Scientist: The target is the TnsA endonuclease N-terminal domain-containing protein from Vibrionaceae: MYVRNLRKPSANKNVYKFVSAKNGCTIMCESSLEYDCCYHLEYSDDVVSYCSQPKGYKYTFNGVSHSYTPDFYVVYRDGSTGFIEVKPLKMTFEPGFKEIFRCMQAEAHNLNTQLILVTDRQIRNGIYLENLKLVNRYSGCIENTCLVEKVWFMLNQYVSVCVKQLSQALNISVGDVLATVFRLVSLGRAKTKLDMKIDESTLISVA

The starting nanobody, numbered sequentially along its chain, is: QVQLVESGGGLVQPGRSLRLSCAASGYPLFLRGMAWYRQAPGKQRELVASIRNGGSANYADSVKGRFTISRDNGKNTVYLQMNSLKPEDTAVYYCNVRGSDYWGQGTQVTVSS

Predicted starting complex, target first:
Amino acid sequence: MYVRNLRKPSANKNVYKFVSAKNGCTIMCESSLEYDCCYHLEYSDDVVSYCSQPKGYKYTFNGVSHSYTPDFYVVYRDGSTGFIEVKPLKMTFEPGFKEIFRCMQAEAHNLNTQLILVTDRQIRNGIYLENLKLVNRYSGCIENTCLVEKVWFMLNQYVSVCVKQLSQALNISVGDVLATVFRLVSLGRAKTKLDMKIDESTLISVA
Amino acid sequence: QVQLVESGGGLVQPGRSLRLSCAASGYPLFLRGMAWYRQAPGKQRELVASIRNGGSANYADSVKGRFTISRDNGKNTVYLQMNSLKPEDTAVYYCNVRGSDYWGQGTQVTVSS
């Protein structure tokens, strides 16, 4: 079993740091695409924990053994696990990629887990990713703790409420409501549609 | 942004099989559970099967043992293998991202002799 050590100086010197509340640690990434993937892992209800640069495994291709280190290891809510390889879609079209990746997947299955290919098409999915970044931006905010509880209490009284209604009922700005809503979403206490622009008309509900 | 497109429906005789597919775009399938629902004429939409991101599946009692939900995260696709079809399986089948309002347009399955 072997693990790459991202804490060593590298010639690339590109290290992206994702502060993960879910894992209680900083996740070290080698690319911006891997860094963006962390937002999806962090705010998924089905992901219990994840790490970058997990212990790798060996696979056989054309009779030769090779070492492989996936980009992420994930523990899911149902107790199953998986490795993730993050790669730009265009790189998956290189000759030989599919054959090698199939061997990597076969060995993951032999280890009673799985290997999943995740590309920029899935990670950089427009407004969805941008909304997760907003959720993350407000996740560490300790301001307005009383307001957070007031908004959450109001959400419990209704099936759904729009941001404007919350603003009017609590006599606070739309901006303060939005910040509070993102905070509640980051805590898993509220939900809203993340594939649309979030504004004053956005419907919010208890998670 | 999020699109779910079902396919594979049709007219079949009782006892035969169909495989439904649901292709997703604009959504990271690898992170959320997926489900199949169906709605027969004059009835409410009902859960048929669901699958968690890690692969564990749940089934309605009426289909357990006959239907299998599966997923291919590399293709962003969820499948419903429907074996030993019965006339009471006749419905429009919808793909859904669990816990969301993201639905496909539906695909018709008709089982008749």
């Amino acid at each position: 079993m072997y693990v790459r050590n991202l804490r060593k100086p590298s010639a690339n010197k590109n290290v992206y740091k994702f502060v993960s509340a879910k894992n209680g640690c900083t996740i070290m990434c080698e690319s911006s695409l891997e860094y963006d993937c962390c937002y999806h892992l962090e705010y998924s209800d089905d992901v219990v924990s994840y790490c970058s640069q997990p212990k790798g495994y060996k696979y056989t291709f054309n009779g030769v053994s090779h070492s492989y280190t996936p980009d992420f290891y994930v523990v899911y809510r149902d107790g199953s696990t998986g490795f993730i390889e993050v790669k730009p879609l265009k790189m998956t079209f290189e000759p030989g990629f599919k054959e090698i990746f199939r061997c990597m997947q076969a060995e993951a299955h032999n280890l009673n887990t799985q290997l999943i290919l995740v590309t920029d098409r899935q990670i950089r999915n427009g407004i969805y990713l941008e909304n997760l970044k907003l959720v993350n931006r407000y996740s560490g905010c300790i301001e307005n703790t009383c307001l957070v509880e007031k908004v959450w209490f109001m959400l419990n009284q209704y099936v759904s409420v729009c941001v404007k209604q919350l603003s009017q009922a609590l006599n606070i700005s739309v901006g303060d409501v939005l910040a509070t809503v993102f905070r509640l979403v980051s805590l898993g206490r509220a939900k809203t549609k993340l594939d649309m622009k979030i504004d004053e008309s956005t419907l919010i509900s208890v998670a | 942004q999020v699109q779910l497109v079902e396919s594979g429906g049709g007219l079949v005789q009782p006892g035969r099989s169909l495989r439904l597919s649901c292709a997703a775009s604009g959504y990271p399938l690898f992170l959320r559970g997926m489900a199949w629902y169906r709605q027969a004429p004059g009835k409410q939409r009902e859960l048929v099967a669901s699958i968690r991101n890690g692969g564990s599946a749940n089934y309605a009692d009426s289909v357990k043992g006959r239907f299998t939900i599966s997923r291919d995260n590399g293709k962003n696709t969820v499948y419903l293998q429907m074996n030993s079809l019965k006339p009471e399986d006749t419905a429009v089948y919808y793909c859904n991202v669990r816990g969301s309002d993201y639905w496909g347009q539906g695909t018709q399955v008709t089982v008749s002799s």

Colleague: All structures and outcomes here are computed predictions, and none has been confirmed by experiment.

Scientist: What does leucine in place of Arg52, in the binder's CDR2, do?

Colleague: The design scores about level with the start, which remains the parent sequence. Arginine forms a salt bridge with target Asp46 but sits near the like-charged target Arg77, while leucine only grazes target Asp78. Losing an attraction and a repulsion together may roughly cancel out.

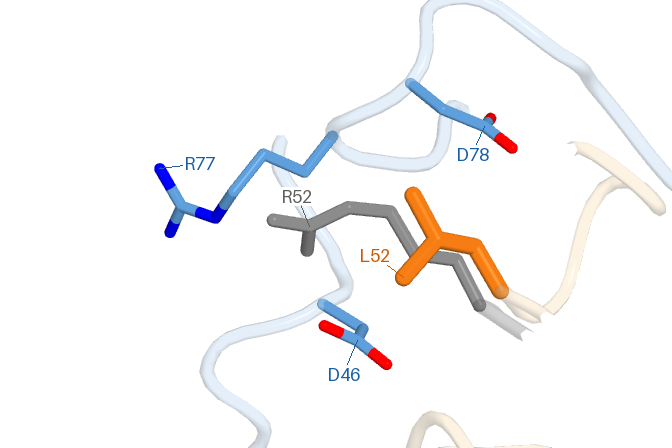
Leucine (orange) in place of binder Arg52 (gray), with target Asp46, Arg77 and Asp78 (blue). In every panel, a dashed line is a polar contact in that particular model; a bond that most other predictions lack is treated as absent in the text.

Scientist: And proline in place of its neighbour Asn53?

Colleague: The modelled interface improves, and this becomes the parent sequence. Both residues rest against target Asp46 and Tyr76, so proline may help by restricting the loop's backbone. Elsewhere, binder Val2 and Phe30 gain backbone hydrogen bonds to target Asp195 and Tyr76, respectively, and binder Arg52 leaves target Arg77 to lie against Asp78.

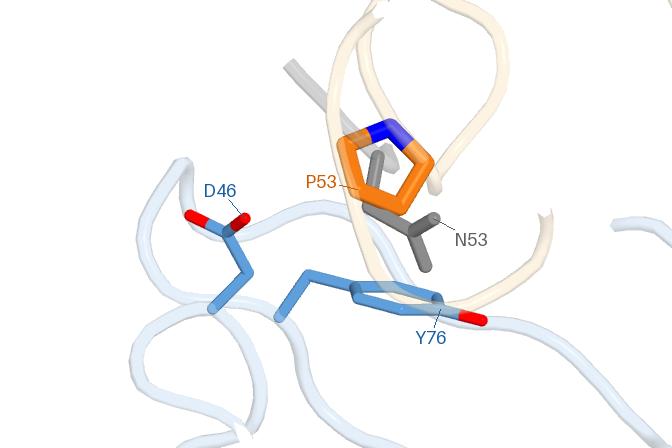
Proline in place of binder Asn53, with target Asp46 and Tyr76.

Scientist: What about histidine in place of Tyr102, in CDR3?

Colleague: That scores below the parent sequence and is dropped. Histidine, like tyrosine, touches and hydrogen-bonds to target Asp195, so the local contacts explain little. Binder Val2 and Arg52 do lose their packing against target Asp195 and Asp78, respectively, which may contribute.

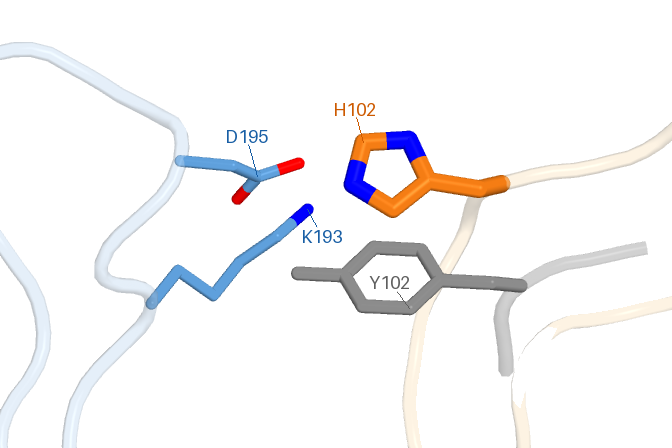
Histidine in place of binder Tyr102, with target Lys193 and Asp195.

Scientist: Suppose CDR1 takes isoleucine in place of Leu29 and lysine in place of Arg32, with asparagine in place of Gly99 in CDR3?

Colleague: Together they are predicted to stabilize the complex, and all are carried forward. Arg32 only brushes target Asp45 and Asp46, whereas lysine forms salt bridges with that acidic patch. Binder Ile29 and Asn99 make no consistent target contact, and Pro53 loses its packing against target Asp46. The charge pairing is a plausible cause, but no substitution is isolated here.

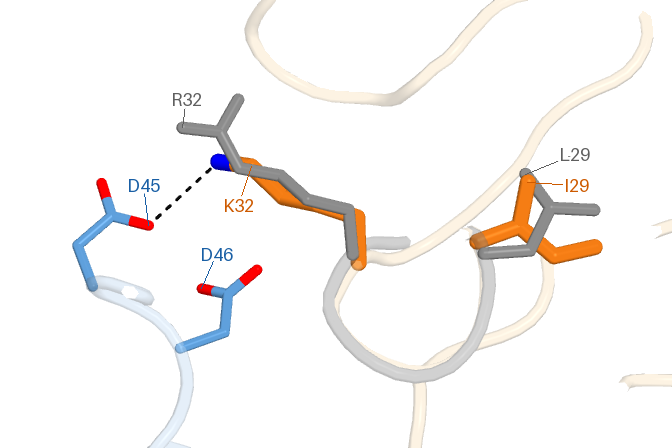
Lysine in place of binder Arg32 and isoleucine in place of Leu29, with target Asp45 and Asp46.

Scientist: How does leucine fare in place of Gly26, in CDR1?

Colleague: The modelled interface is essentially unchanged, so glycine stays. It skims target Asn125 and Tyr128, while leucine lies against Asn125 and makes a backbone hydrogen bond to it. A hydrogen bond between the backbones of binder Gln1 and target Asp195 disappears, perhaps offsetting the gain.

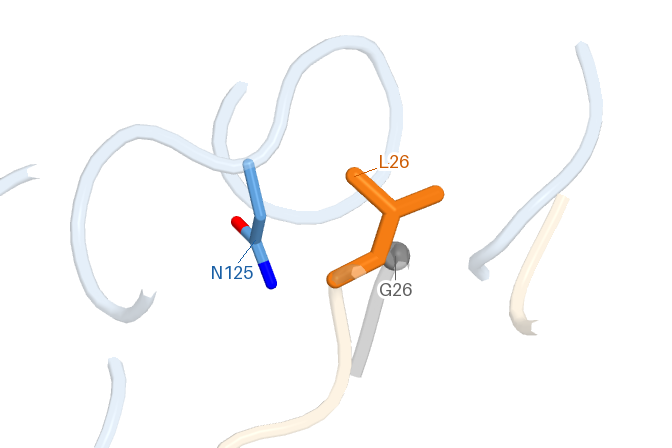
Leucine in place of binder Gly26, with target Asn125.

Scientist: What happens with isoleucine in place of Pro28 and leucine in place of Lys32 in CDR1, plus serine in place of Pro53 in CDR2?

Colleague: The design scores far below the parent sequence and is discarded. The binder can no longer be placed reliably, so its new contacts are unknown. In the parent sequence, Pro28 rests on target His40 and Gln122, Lys32 pairs with the acidic patch, and Pro53 meets target Tyr76 and Gln114. Losing charge or loop rigidity could matter, but the effects cannot be separated.

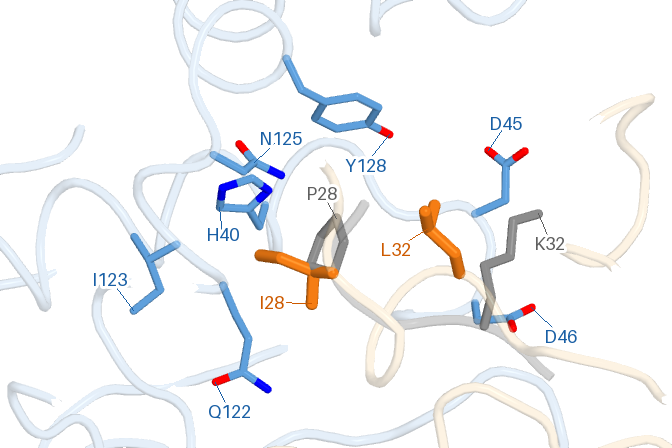
Isoleucine in place of binder Pro28 and leucine in place of Lys32, with target residues including His40, Asp45, Asp46 and Gln122.

Scientist: And in the same loops, arginine in place of Lys32, tyrosine in place of Arg52 and asparagine in place of Pro53?

Colleague: The modelled interface deteriorates sharply, and the parent sequence stands. Arg32 hydrogen-bonds to target Tyr128 instead of pairing with Asp45 and Asp46. Tyr52 touches target Asp78 but cannot keep arginine's salt bridge to it, and Asn53 retains target Tyr76 without the backbone hydrogen bond to Gln114. These losses may outweigh some new packing elsewhere, though no single substitution can be blamed.

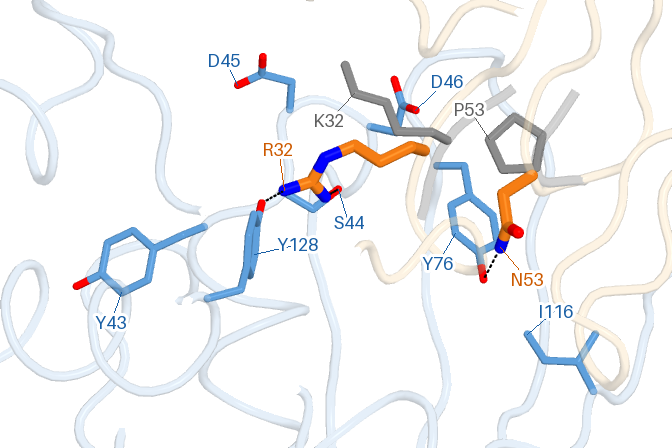
Asparagine in place of binder Pro53 and arginine in place of Lys32, with target residues including Asp45, Asp46, Tyr76 and Tyr128.

Scientist: What does leucine do in place of Phe30, in CDR1?

Colleague: It is predicted to destabilize the complex greatly and is not kept. Phenylalanine nestles among target Leu41, Ile84 and Val118, with a backbone hydrogen bond to Tyr76. Leucine reaches only target Ile116 and Val118, and binder Leu31 loses its packing against target Ser44. The smaller side chain probably underfills this hydrophobic pocket.

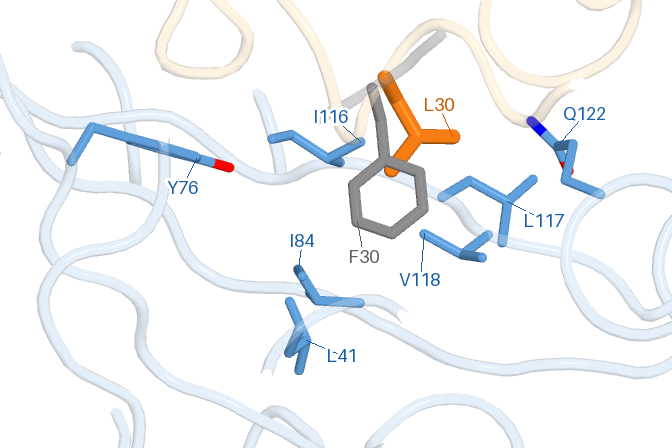
Leucine in place of binder Phe30, with target residues including Leu41, Ile84, Ile116 and Val118.

Scientist: And isoleucine in place of Phe30?

Colleague: This also scores far below the parent sequence, so phenylalanine remains. Isoleucine packs against target Ile116 alone, the binder shifts, and its Leu31 comes away from target His40 and Ser44. Hydrophobicity seems insufficient without the ring's size and flat shape.

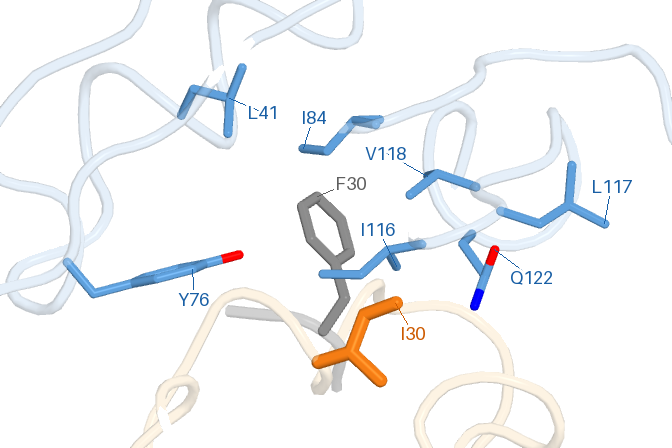
Isoleucine in place of binder Phe30, with target residues including Leu41, Ile84, Ile116 and Val118.

Scientist: How about serine in place of Gly26 and valine in place of Pro28 in CDR1, with leucine in place of Gly54 in CDR2?

Colleague: The modelled interface deteriorates severely, and none is retained. Ser26 and Val28 largely preserve the old contacts. Leu54 trades glycine's backbone hydrogen bond to target Gln114 for packing against Tyr76, Thr81, Gly82, Gln114 and Ile116. Meanwhile, binder framework residues Asn73 and Asn76 lose their packing against target Ile116 and Gln122, respectively. The added bulk may displace the framework, although this design does not isolate it.

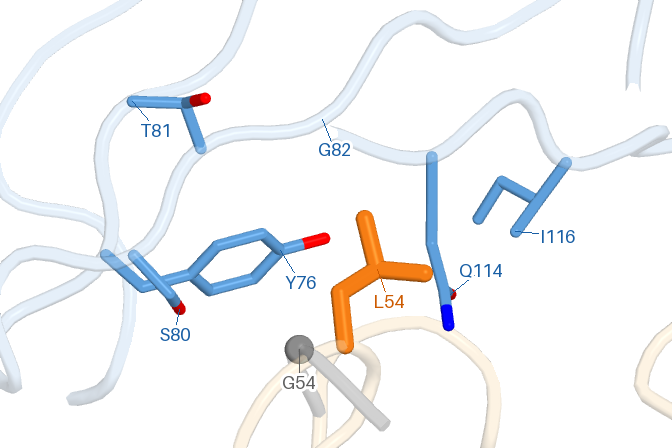
Leucine in place of binder Gly54, with target residues including Tyr76, Gln114 and Ile116.

Scientist: What comes of proline in place of Leu31, in CDR1?

Colleague: It scores above the parent sequence and takes over that role. Proline keeps leucine's packing against target His40 and Ser44 and adds a backbone hydrogen bond to Ser44. Binder Pro28 now reaches target Tyr128, and binder Phe30 reaches target Cys37 and His40 while giving up its hydrogen bond to Tyr76. Proline may shape the loop so that its neighbours sit more snugly.

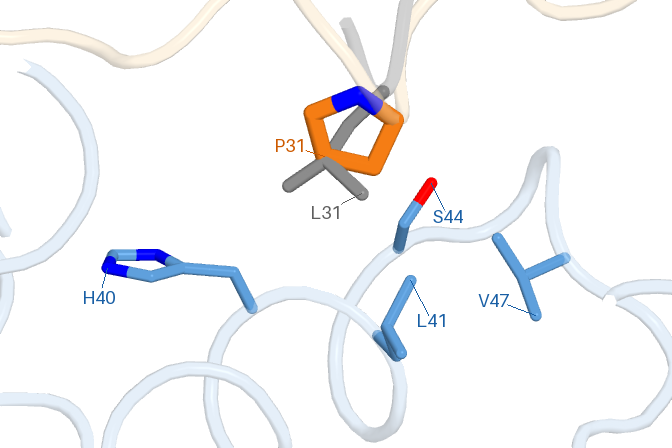
Proline in place of binder Leu31, with target His40, Leu41, Ser44 and Val47.

Scientist: With that loop, what about threonine in place of Phe30?

Colleague: A large destabilization is predicted, and the substitution is dropped. Phenylalanine contacts target Cys37, His40, Leu41, Ile84, Ile116 and Val118, whereas threonine yields no dependable arrangement of the complex. A small polar side chain presumably cannot anchor the loop in that pocket.

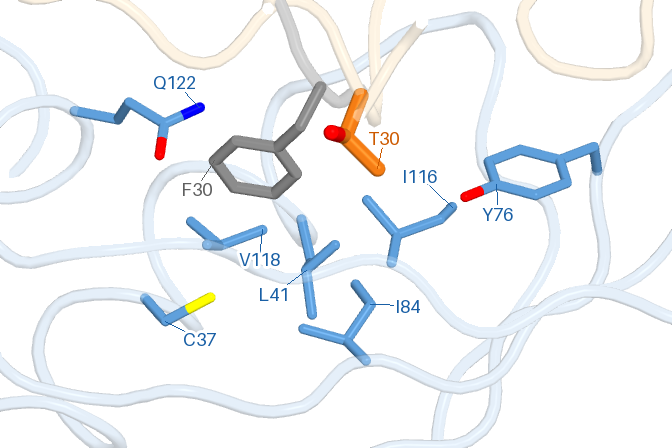
Threonine in place of binder Phe30, with target residues including Cys37, Leu41, Ile84 and Val118.

Scientist: And lysine in place of Tyr102, in CDR3?

Colleague: The modelled interface deteriorates, so tyrosine stays. Its packing and hydrogen bond with target Asp195 vanish, and lysine merely grazes target Lys193 without pairing with the aspartate. Binder Lys32 also loses its salt bridge to target Asp45. The nearby positive charge may make this a poor site for lysine.

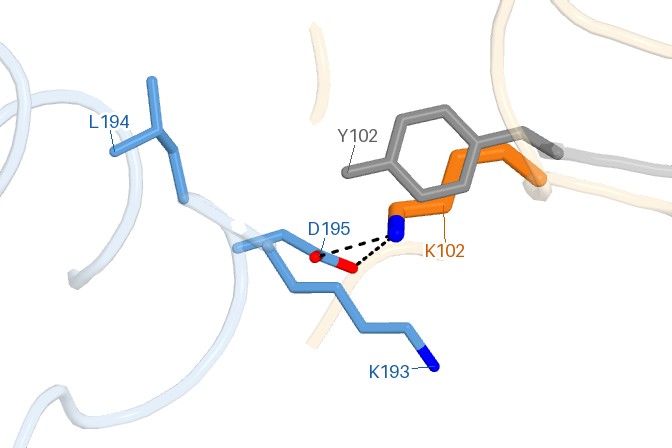
Lysine in place of binder Tyr102, with target Lys193, Leu194 and Asp195.

Scientist: How does serine do in place of Arg52, in CDR2?

Colleague: It is predicted to stabilize the complex and joins the parent sequence. Arginine's packing and salt bridge with target Asp78 give way to a hydrogen bond. A short polar group may engage that aspartate without the cost of ordering a long side chain. Leucine, which made little difference in the starting sequence, offers no such group.

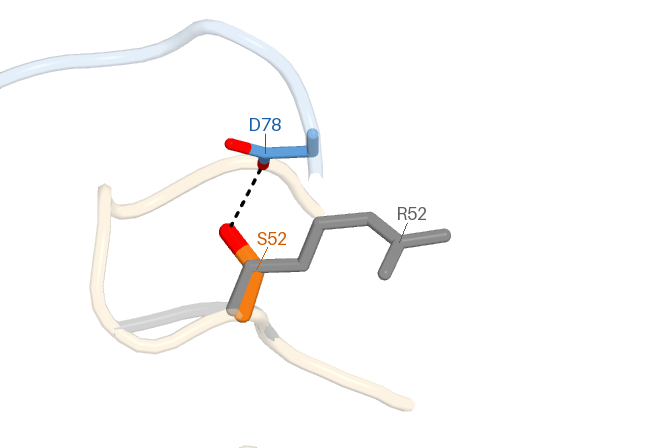
Serine in place of binder Arg52, with target Asp78.

Scientist: What about isoleucine in place of the adjacent Pro53?

Colleague: That scores far below the parent sequence and is set aside. Both residues lie against target Asp46 and Tyr76 and make a backbone hydrogen bond to Gln114, so the contacts do not explain it. Proline's advantage over both asparagine and isoleucine suggests that backbone constraint matters here.

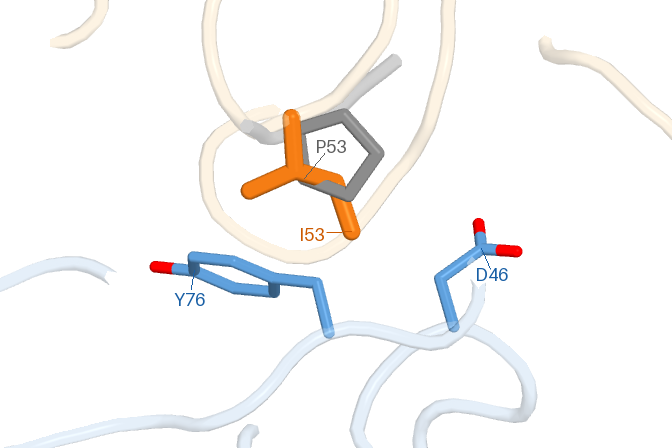
Isoleucine in place of binder Pro53, with target Asp46 and Tyr76.

Scientist: Which design comes out best overall?

Colleague: The one carrying Ile29, Pro31, Lys32, Ser52, Pro53 and Asn99. It scores far above the start, with a confidently predicted interface: QVQLVESGGGLVQPGRSLRLSCAASGYPIFPKGMAWYRQAPGKQRELVASISPGGSANYADSVKGRFTISRDNGKNTVYLQMNSLKPEDTAVYYCNVRNSDYWGQGTQVTVSS

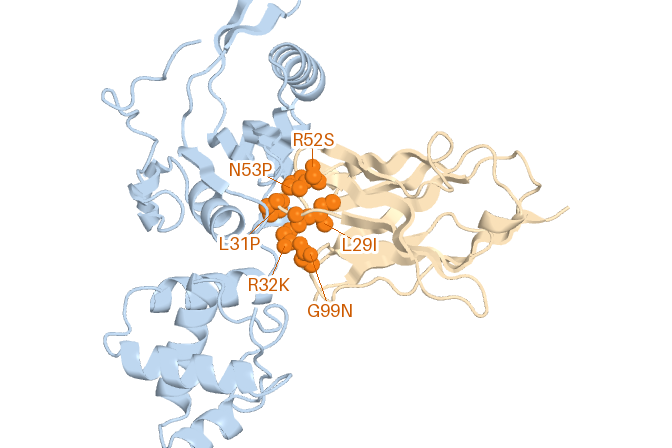
The final complex, with the target pale blue, the binder pale orange and side chains that differ from the start as orange spheres.

Scientist: So what does this target want from a binder?

Colleague: The predictions favor phenylalanine at binder position 30, filling the hydrophobic pocket around target Leu41, Ile84 and Val118. They favor proline at 31 against target His40 and Ser44, and at 53 against target Asp46 and Tyr76. For polar contacts, they prefer a small hydrogen-bonding serine at 52 for target Asp78 and tyrosine at 102 for target Asp195.

Keeping binder Pro28, Lys32 and Gly54 looks prudent, but that evidence comes from combined substitutions, and the lysine's salt bridges are not among the final design's main contacts. The predictions argue against smaller, nonaromatic side chains at 30, isoleucine at 53, and histidine or lysine at 102. Extra packing, as with leucine at 26 or 54, brings no predicted benefit in designs that lose contacts elsewhere to no better overall fit.